The target is a DsrE family protein from Halobacteriales. Its binding site combines a strand near the N-terminus with neighbouring loops and helices, and the binder is a 90-residue minibinder. A model predicts every structure and binding outcome here; none is measured.

Target sequence: MWRRSFVSAAGAFGTLLFGSESVRGTADRFDERTDACSRPSPPSKTVIHLSSGESAAQEHALLNAKNLLDDETVPVKDLVLLANGKGILVYTPPTADNEFADRIASLQERGVTFRACENAMEMLDVTEDDLLPGVESVPSGVGELARLQELNYGYIKAP

Starting binder: GGPPWAMLNIVLDDIDRARFYRLFNRLKPVAKRLEREYGVDITAWAKESKRTITVYMEFDEGLSDAEVDRLARRLLAELNAEIDEVLAEQ

Modelled complex:
Amino acid sequence: MWRRSFVSAAGAFGTLLFGSESVRGTADRFDERTDACSRPSPPSKTVIHLSSGESAAQEHALLNAKNLLDDETVPVKDLVLLANGKGILVYTPPTADNEFADRIASLQERGVTFRACENAMEMLDVTEDDLLPGVESVPSGVGELARLQELNYGYIKAP
Amino acid sequence: GGPPWAMLNIVLDDIDRARFYRLFNRLKPVAKRLEREYGVDITAWAKESKRTITVYMEFDEGLSDAEVDRLARRLLAELNAEIDEVLAEQ
Repeated sequence: MWRRSFVSAAGAFGTLLFGSESVRGTADRFDERTDACSRPSPPSKTVIHLSSGESAAQEHALLNAKNLLDDETVPVKDLVLLANGKGILVYTPPTADNEFADRIASLQERGVTFRACENAMEMLDVTEDDLLPGVESVPSGVGELARLQELNYGYIKAP
Repeated sequence: GGPPWAMLNIVLDDIDRARFYRLFNRLKPVAKRLEREYGVDITAWAKESKRTITVYMEFDEGLSDAEVDRLARRLLAELNAEIDEVLAEQ
């Protein structure tokens, strides 16, 4: 079963309440009896920067991503985890033996984009086939961070 | 203050996690297409703890209230059609 509500705050028309409940053989209306509707906080764009190969730092970076998605006070428009340096090792090996594979797959399912610095991959002899599925590579980690910040992404350095 | 806006909340009380995120991931490209087609800033996000997917729309400040209302209703109809299609799938 699911419900829908539609809220609009457009000048003279005010709030439009729209409810739909899908049940077996019956279409019902959902009426909202709230006195006000509030504009949500501006949806955030965030890049989490992971540069450490330490397992604890990798775990904390993934937890920060999860906590941001779970935080009901912060709508999330886009969330990127960008790894450079030894941080790219969070994506290796590309198998279930990677202790973070399930967490990364779960976050990808929730819309998180995972990126690896190609310069770091070259230094560490890591190829695209060595990365977990769906991980993207970019020419340089710092270049990607600069590009995202020019697009108004908030920056979070993960230990 | 701020541009005119609209918001669709979809509460999914008894759908499993996989189907919840499948709907979310199907709505994101729809939101992007509708944003391009109508020139409306559209963002979708999911809060699993509330079992809620939200589609948030911001309209051009130059539009009249009647134009915003007409666009919001049109977008709502298209979003609902996609939601119904996805939720009818297994």

The binder's first strand pairs with the target's N-terminal strand, while its other strands and helices meet the surrounding surface. Each round changes the incumbent, the best binder so far.

Q: How does D69->F compare with the incumbent?

A: It probably matches it. On the binder's second helix, D69 lies against target F13, whereas phenylalanine meets target L16 and F18. The greasier pairing brings no clear benefit, and the change is dropped.

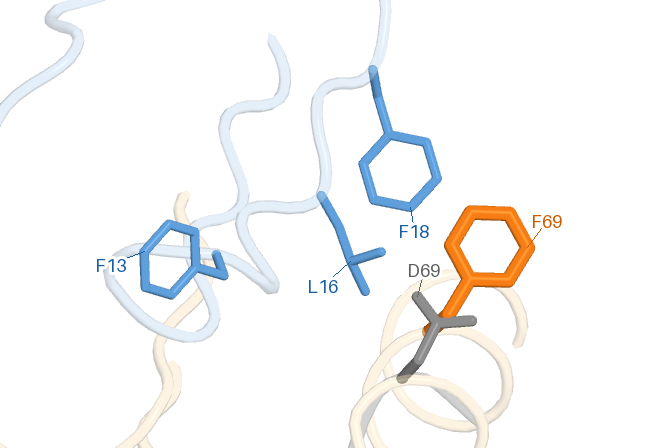
D69->F near target F13, L16 and F18, with the old side chain gray, the new one orange and target residues blue. Each close-up shows one of several predicted models, with close polar atoms joined by dashes; some don't hold up in repeat predictions, and the text doesn't count them.

Q: Which binds more strongly, the incumbent or a variant with V11->D, T43->W and N80->D?

A: The incumbent, by a wide predicted margin. Binder V11 pairs its backbone with target R3, T43 on the second strand touches target P43 and K77, and N80 on the second helix hydrogen-bonds to target R4. The variant cannot be placed reliably, and no single change can be blamed.

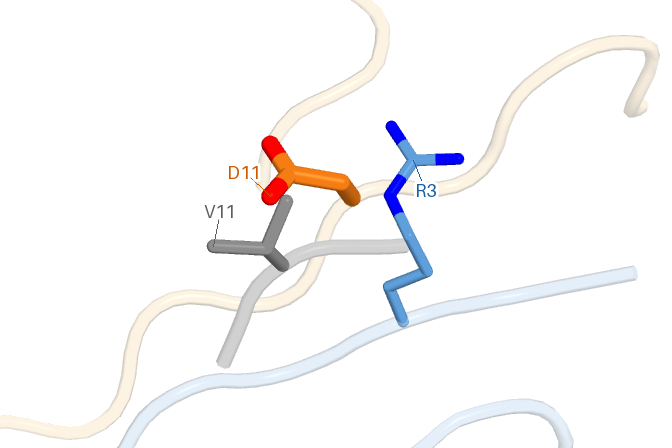
V11->D beside target R3.

Q: What outcome is expected from Y21->Q?

A: Binding is likely much impaired. Y21, on the binder's first helix, rests against target E109 and R110 and hydrogen-bonds to R110. Glutamine leaves the binding geometry uncertain. It can form hydrogen bonds too, so the broad ring may be what is missing.

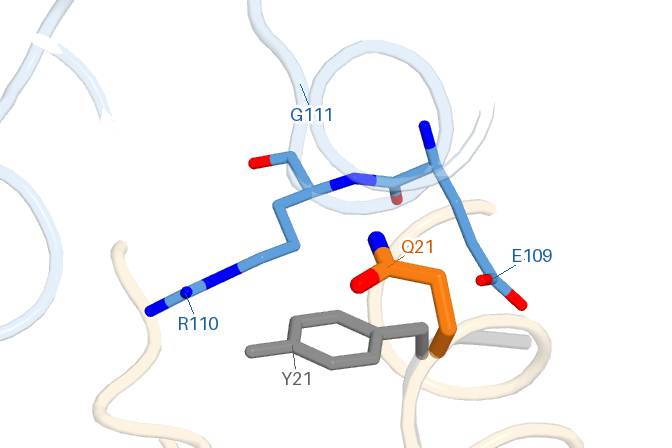
Y21->Q overlaid on the earlier pose, near target E109, R110 and G111.

Q: How do R17->D, K28->R and A72->P together affect the binder?

A: They probably underperform the incumbent badly, with no dependable pose. In the binder's helices, R17 hydrogen-bonds to target S106 and forms a salt bridge with E109, K28 grazes target G111, and A72 grazes target F6. Aspartate could repel E109 and proline could disrupt its helix, but this round separates neither effect.

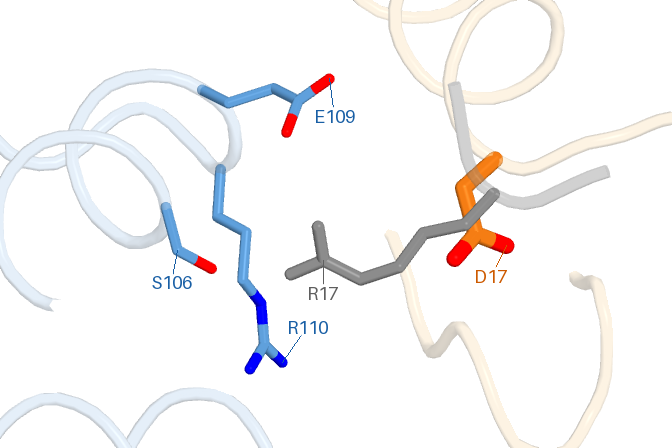
R17->D overlaid on the earlier pose, near target S106, E109 and R110.

Q: How does Y21->R rank against the incumbent?

A: The incumbent is predicted to bind far more strongly. Arginine might seem a partner for target E109, but it would also approach the positive R110, and no convincing complex emerges. As with glutamine, a flexible polar chain seems a poor substitute for tyrosine's ring.

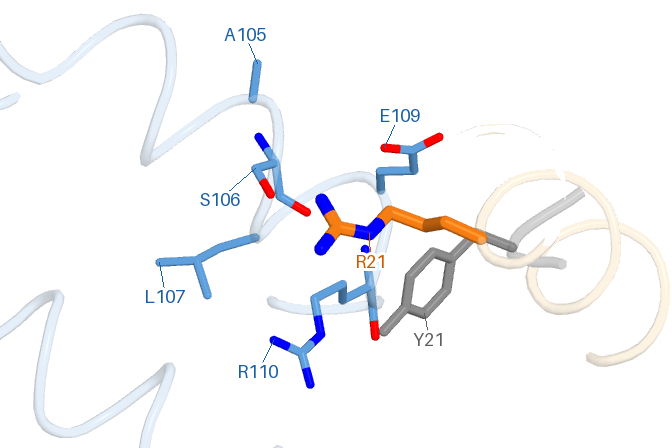
Y21->R overlaid on the earlier pose, near target S106, E109 and R110.

Q: What is the forecast for A66->V?

A: Binding is likely comparable. Alanine on the binder's second helix only brushes target F13, and valine keeps no consistent contact. The position appears peripheral, and the incumbent stays.

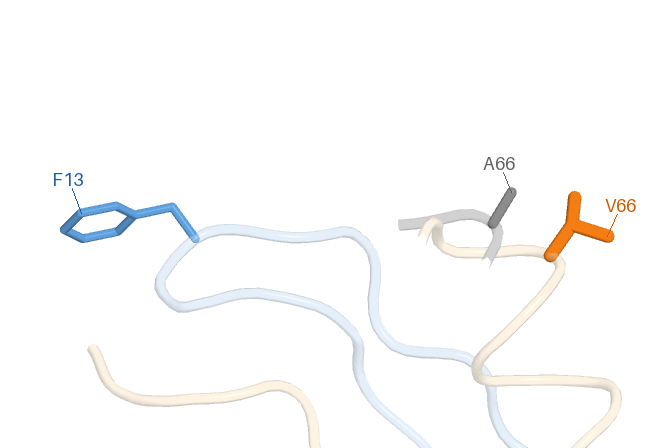
A66->V near target F13.

Q: How does A44->V fare against the incumbent?

A: It probably outperforms it by a large margin, and becomes the incumbent. Both side chains, on the binder's second strand, only skim target V76, so direct contact does not explain the gain. Elsewhere, binder P4, V11 and F24 gain packing against target A10, R3 and R110 respectively. Valine's branched side chain favors strands and may steady the binder's sheet.

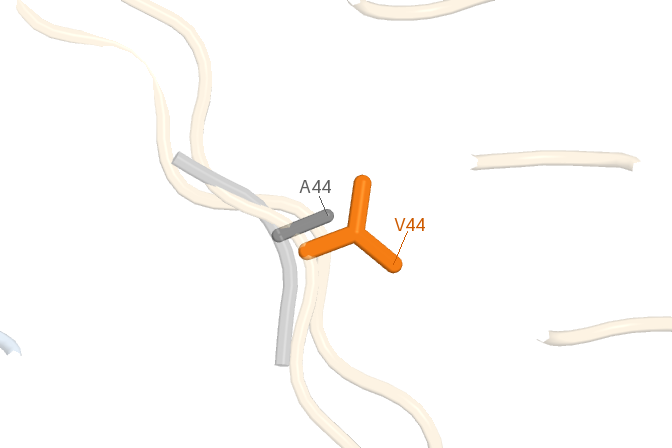
A44->V, with no target residue close enough to be drawn.

Q: Which is stronger, S49->K or the incumbent?

A: Neither; they look equivalent in the prediction. In a binder loop, serine's hydrogen bond to target E72 gives way to lysine packing against it, with no salt bridge despite the opposite charges. The pose shifts, some packing along the target's strand disappears, and serine stays.

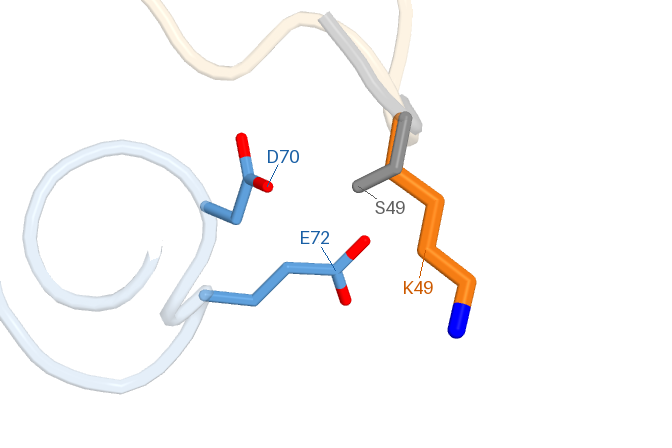
S49->K near target D70 and E72.

Q: What should we expect from L8->M?

A: Likely similar binding. Leucine on the binder's first strand lies against target R4 and F6, while the more flexible methionine makes only glancing contact with target S5 and F6. The looser fit seems tolerated, but is not carried forward.

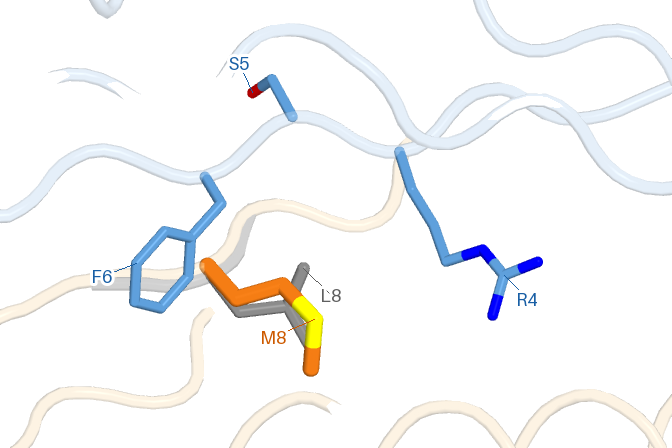
L8->M beside target R4, S5 and F6.

Q: How do D65->K, V68->S and D69->W compare with the incumbent?

A: They probably match it. Binder positions 65 and 68 give up their packing on target A10, tryptophan just reaches A10 where D69 had no regular partner, and the pose moves. This stretch of the second helix again looks permissive, and the incumbent stays.

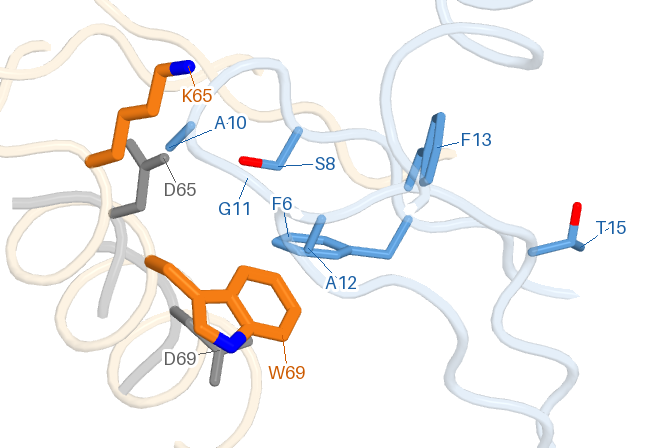
D69->W and D65->K near target F6, A10 and F13.

Q: Where does a variant with N25->R, K50->Y and N80->F rank?

A: The incumbent is predicted to bind more strongly. On the binder's first helix, arginine still touches target E109 but loses asparagine's hydrogen bond to its backbone. Tyrosine in the loop adds a hydrogen bond to target E72, while phenylalanine abandons N80's hydrogen bond and packing with target R4. The lost polar contacts may outweigh the new one, though the pose also shifts and the changes are not isolated.

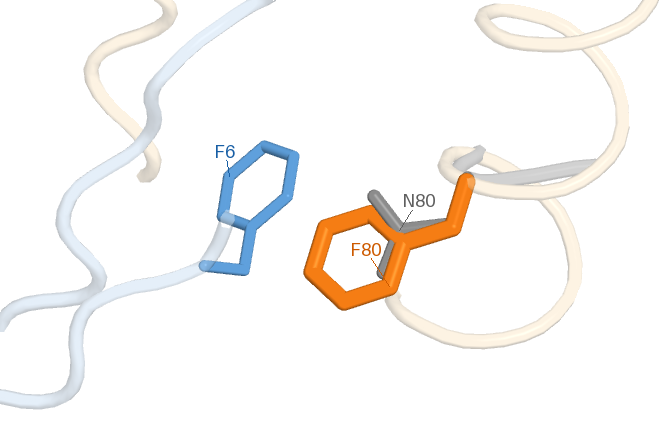
N80->F near target F6, with the old binder overlaid on the new pose.

Q: What is the expected result of L12->V, I15->M and I83->V?

A: Binding is likely improved, and all three enter the incumbent. Binder V12 keeps leucine's packing on target W2, and loop position 15 has no lasting target contact before or after. On the second helix, I83 hardly reaches target R4, whereas V83 nestles against both W2 and R4. Smaller hydrophobic side chains may let this corner fit more closely, but the credit belongs to the set.

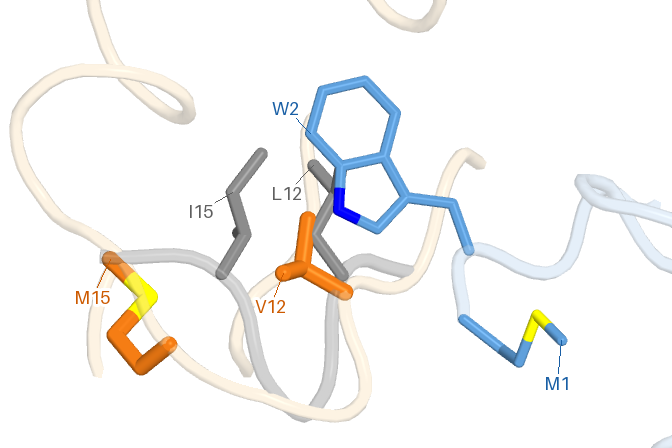
L12->V and I15->M near target M1 and W2.

Q: How do L23->M, F24->W and V83->R affect the binder?

A: They probably fall far short of the incumbent, and the complex becomes uncertain. On the binder's first helix, L23 contacts target W2 and F24 contacts target R110, while V83 sits against target W2 and R4. Added bulk, or a positive charge next to R4, could be responsible.

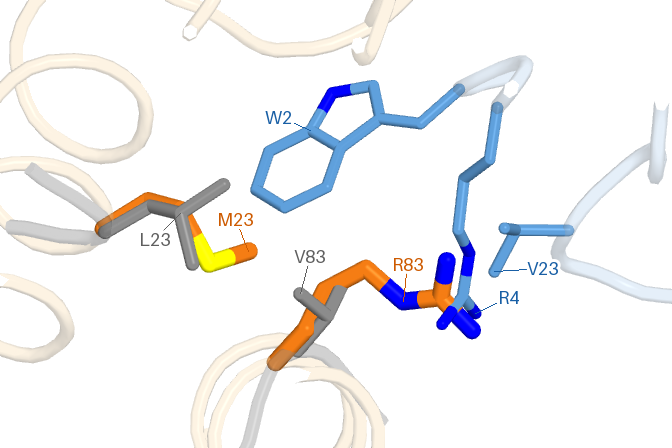
V83->R and L23->M overlaid on the earlier pose, near target W2, R4 and V23.

Q: Which ranks higher, the incumbent or K28->R with K47->Q and E58->R?

A: Neither; their predicted binding is about equal, so the incumbent stays. Binder R28 goes beyond lysine's faint contact, hydrogen-bonding to the backbone of target G111 and forming a salt bridge with target D78. In the binder's sheet, Q47 loses lysine's hydrogen bonds to the backbone of target L68, L69, D71 and V74, and R58 trades a salt bridge with target R39 for packing on P43. Binder E35 gains a salt bridge with target K77, so gains may offset losses.

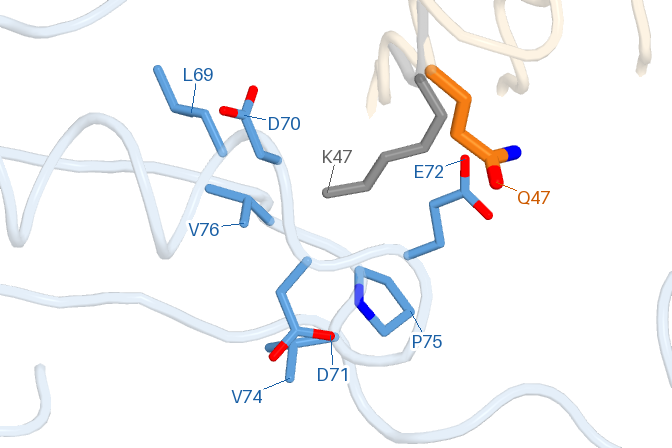
K47->Q beside target L69, D71, E72 and V74.

Q: What is predicted for K47->Q and E58->R with A77->E?

A: Likely comparable binding, and the incumbent is kept. Binder position 77, on the second helix, has no stable target contact either way. Q47 and R58 again give up the backbone hydrogen bonds and the bridge to target R39, while binder E35 again reaches target K77. The paired changes are thus tolerated without R28.

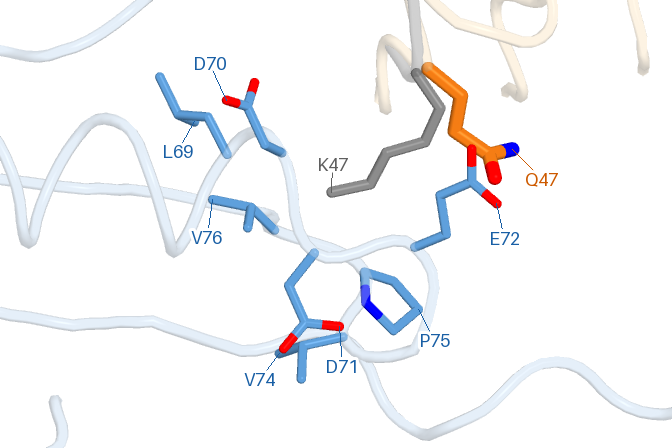
K47->Q beside target L69, D71, E72 and V74.

Q: How does W5->V compare with the incumbent?

A: It probably underperforms it severely. Tryptophan on the binder's first strand spans target V7, A9, S38 and R39, and pairs its backbone with A9. Valine only grazes target R39 and P40, the pose shifts, and binder T43, W45 and Y56 lose contacts too. The large ring appears to hold the target's strand and the adjacent loop against the binder.

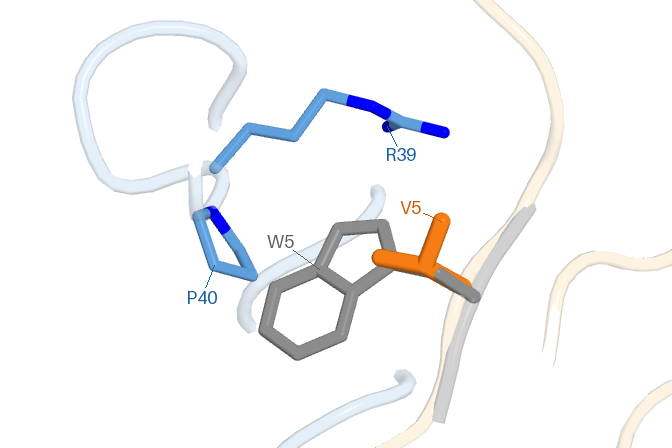
W5->V near target R39 and P40, with the old binder overlaid on the new pose.

The best design carries A44->V, L12->V, I15->M and I83->V. It is predicted to bind far better than the starting binder, with a confidently modelled interface.

Final binder: GGPPWAMLNIVVDDMDRARFYRLFNRLKPVAKRLEREYGVDITVWAKESKRTITVYMEFDEGLSDAEVDRLARRLLAELNAEVDEVLAEQ

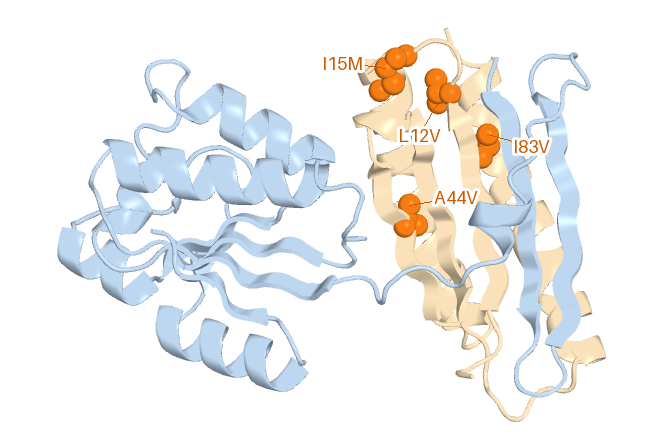
The final complex, with the target pale blue, the binder pale orange and the side chains that differ from the start as orange spheres.

For this target, the predictions favor a binder strand that pairs with target M1 through A9, supported by large aromatics: W5 against target V7, A9, S38 and R39, and Y21 against target E109 and R110. They favor valine at binder position 44, probably for the sheet's sake, and compact hydrophobic residues at 12 and 83 around target W2, although that evidence comes from a combined change. Hydrogen bonds from binder N25 to target E109 and from N80 to target R4 look worth keeping, again on combined evidence.

Binder positions 65, 66, 68 and 69 appear forgiving, and even the polar contacts of K47 and E58 can be traded together. The predictions argue most clearly against shrinking W5 or replacing Y21 with a flexible polar residue. More tentatively, they discourage like charges beside target R4 or E109, and proline within the second helix.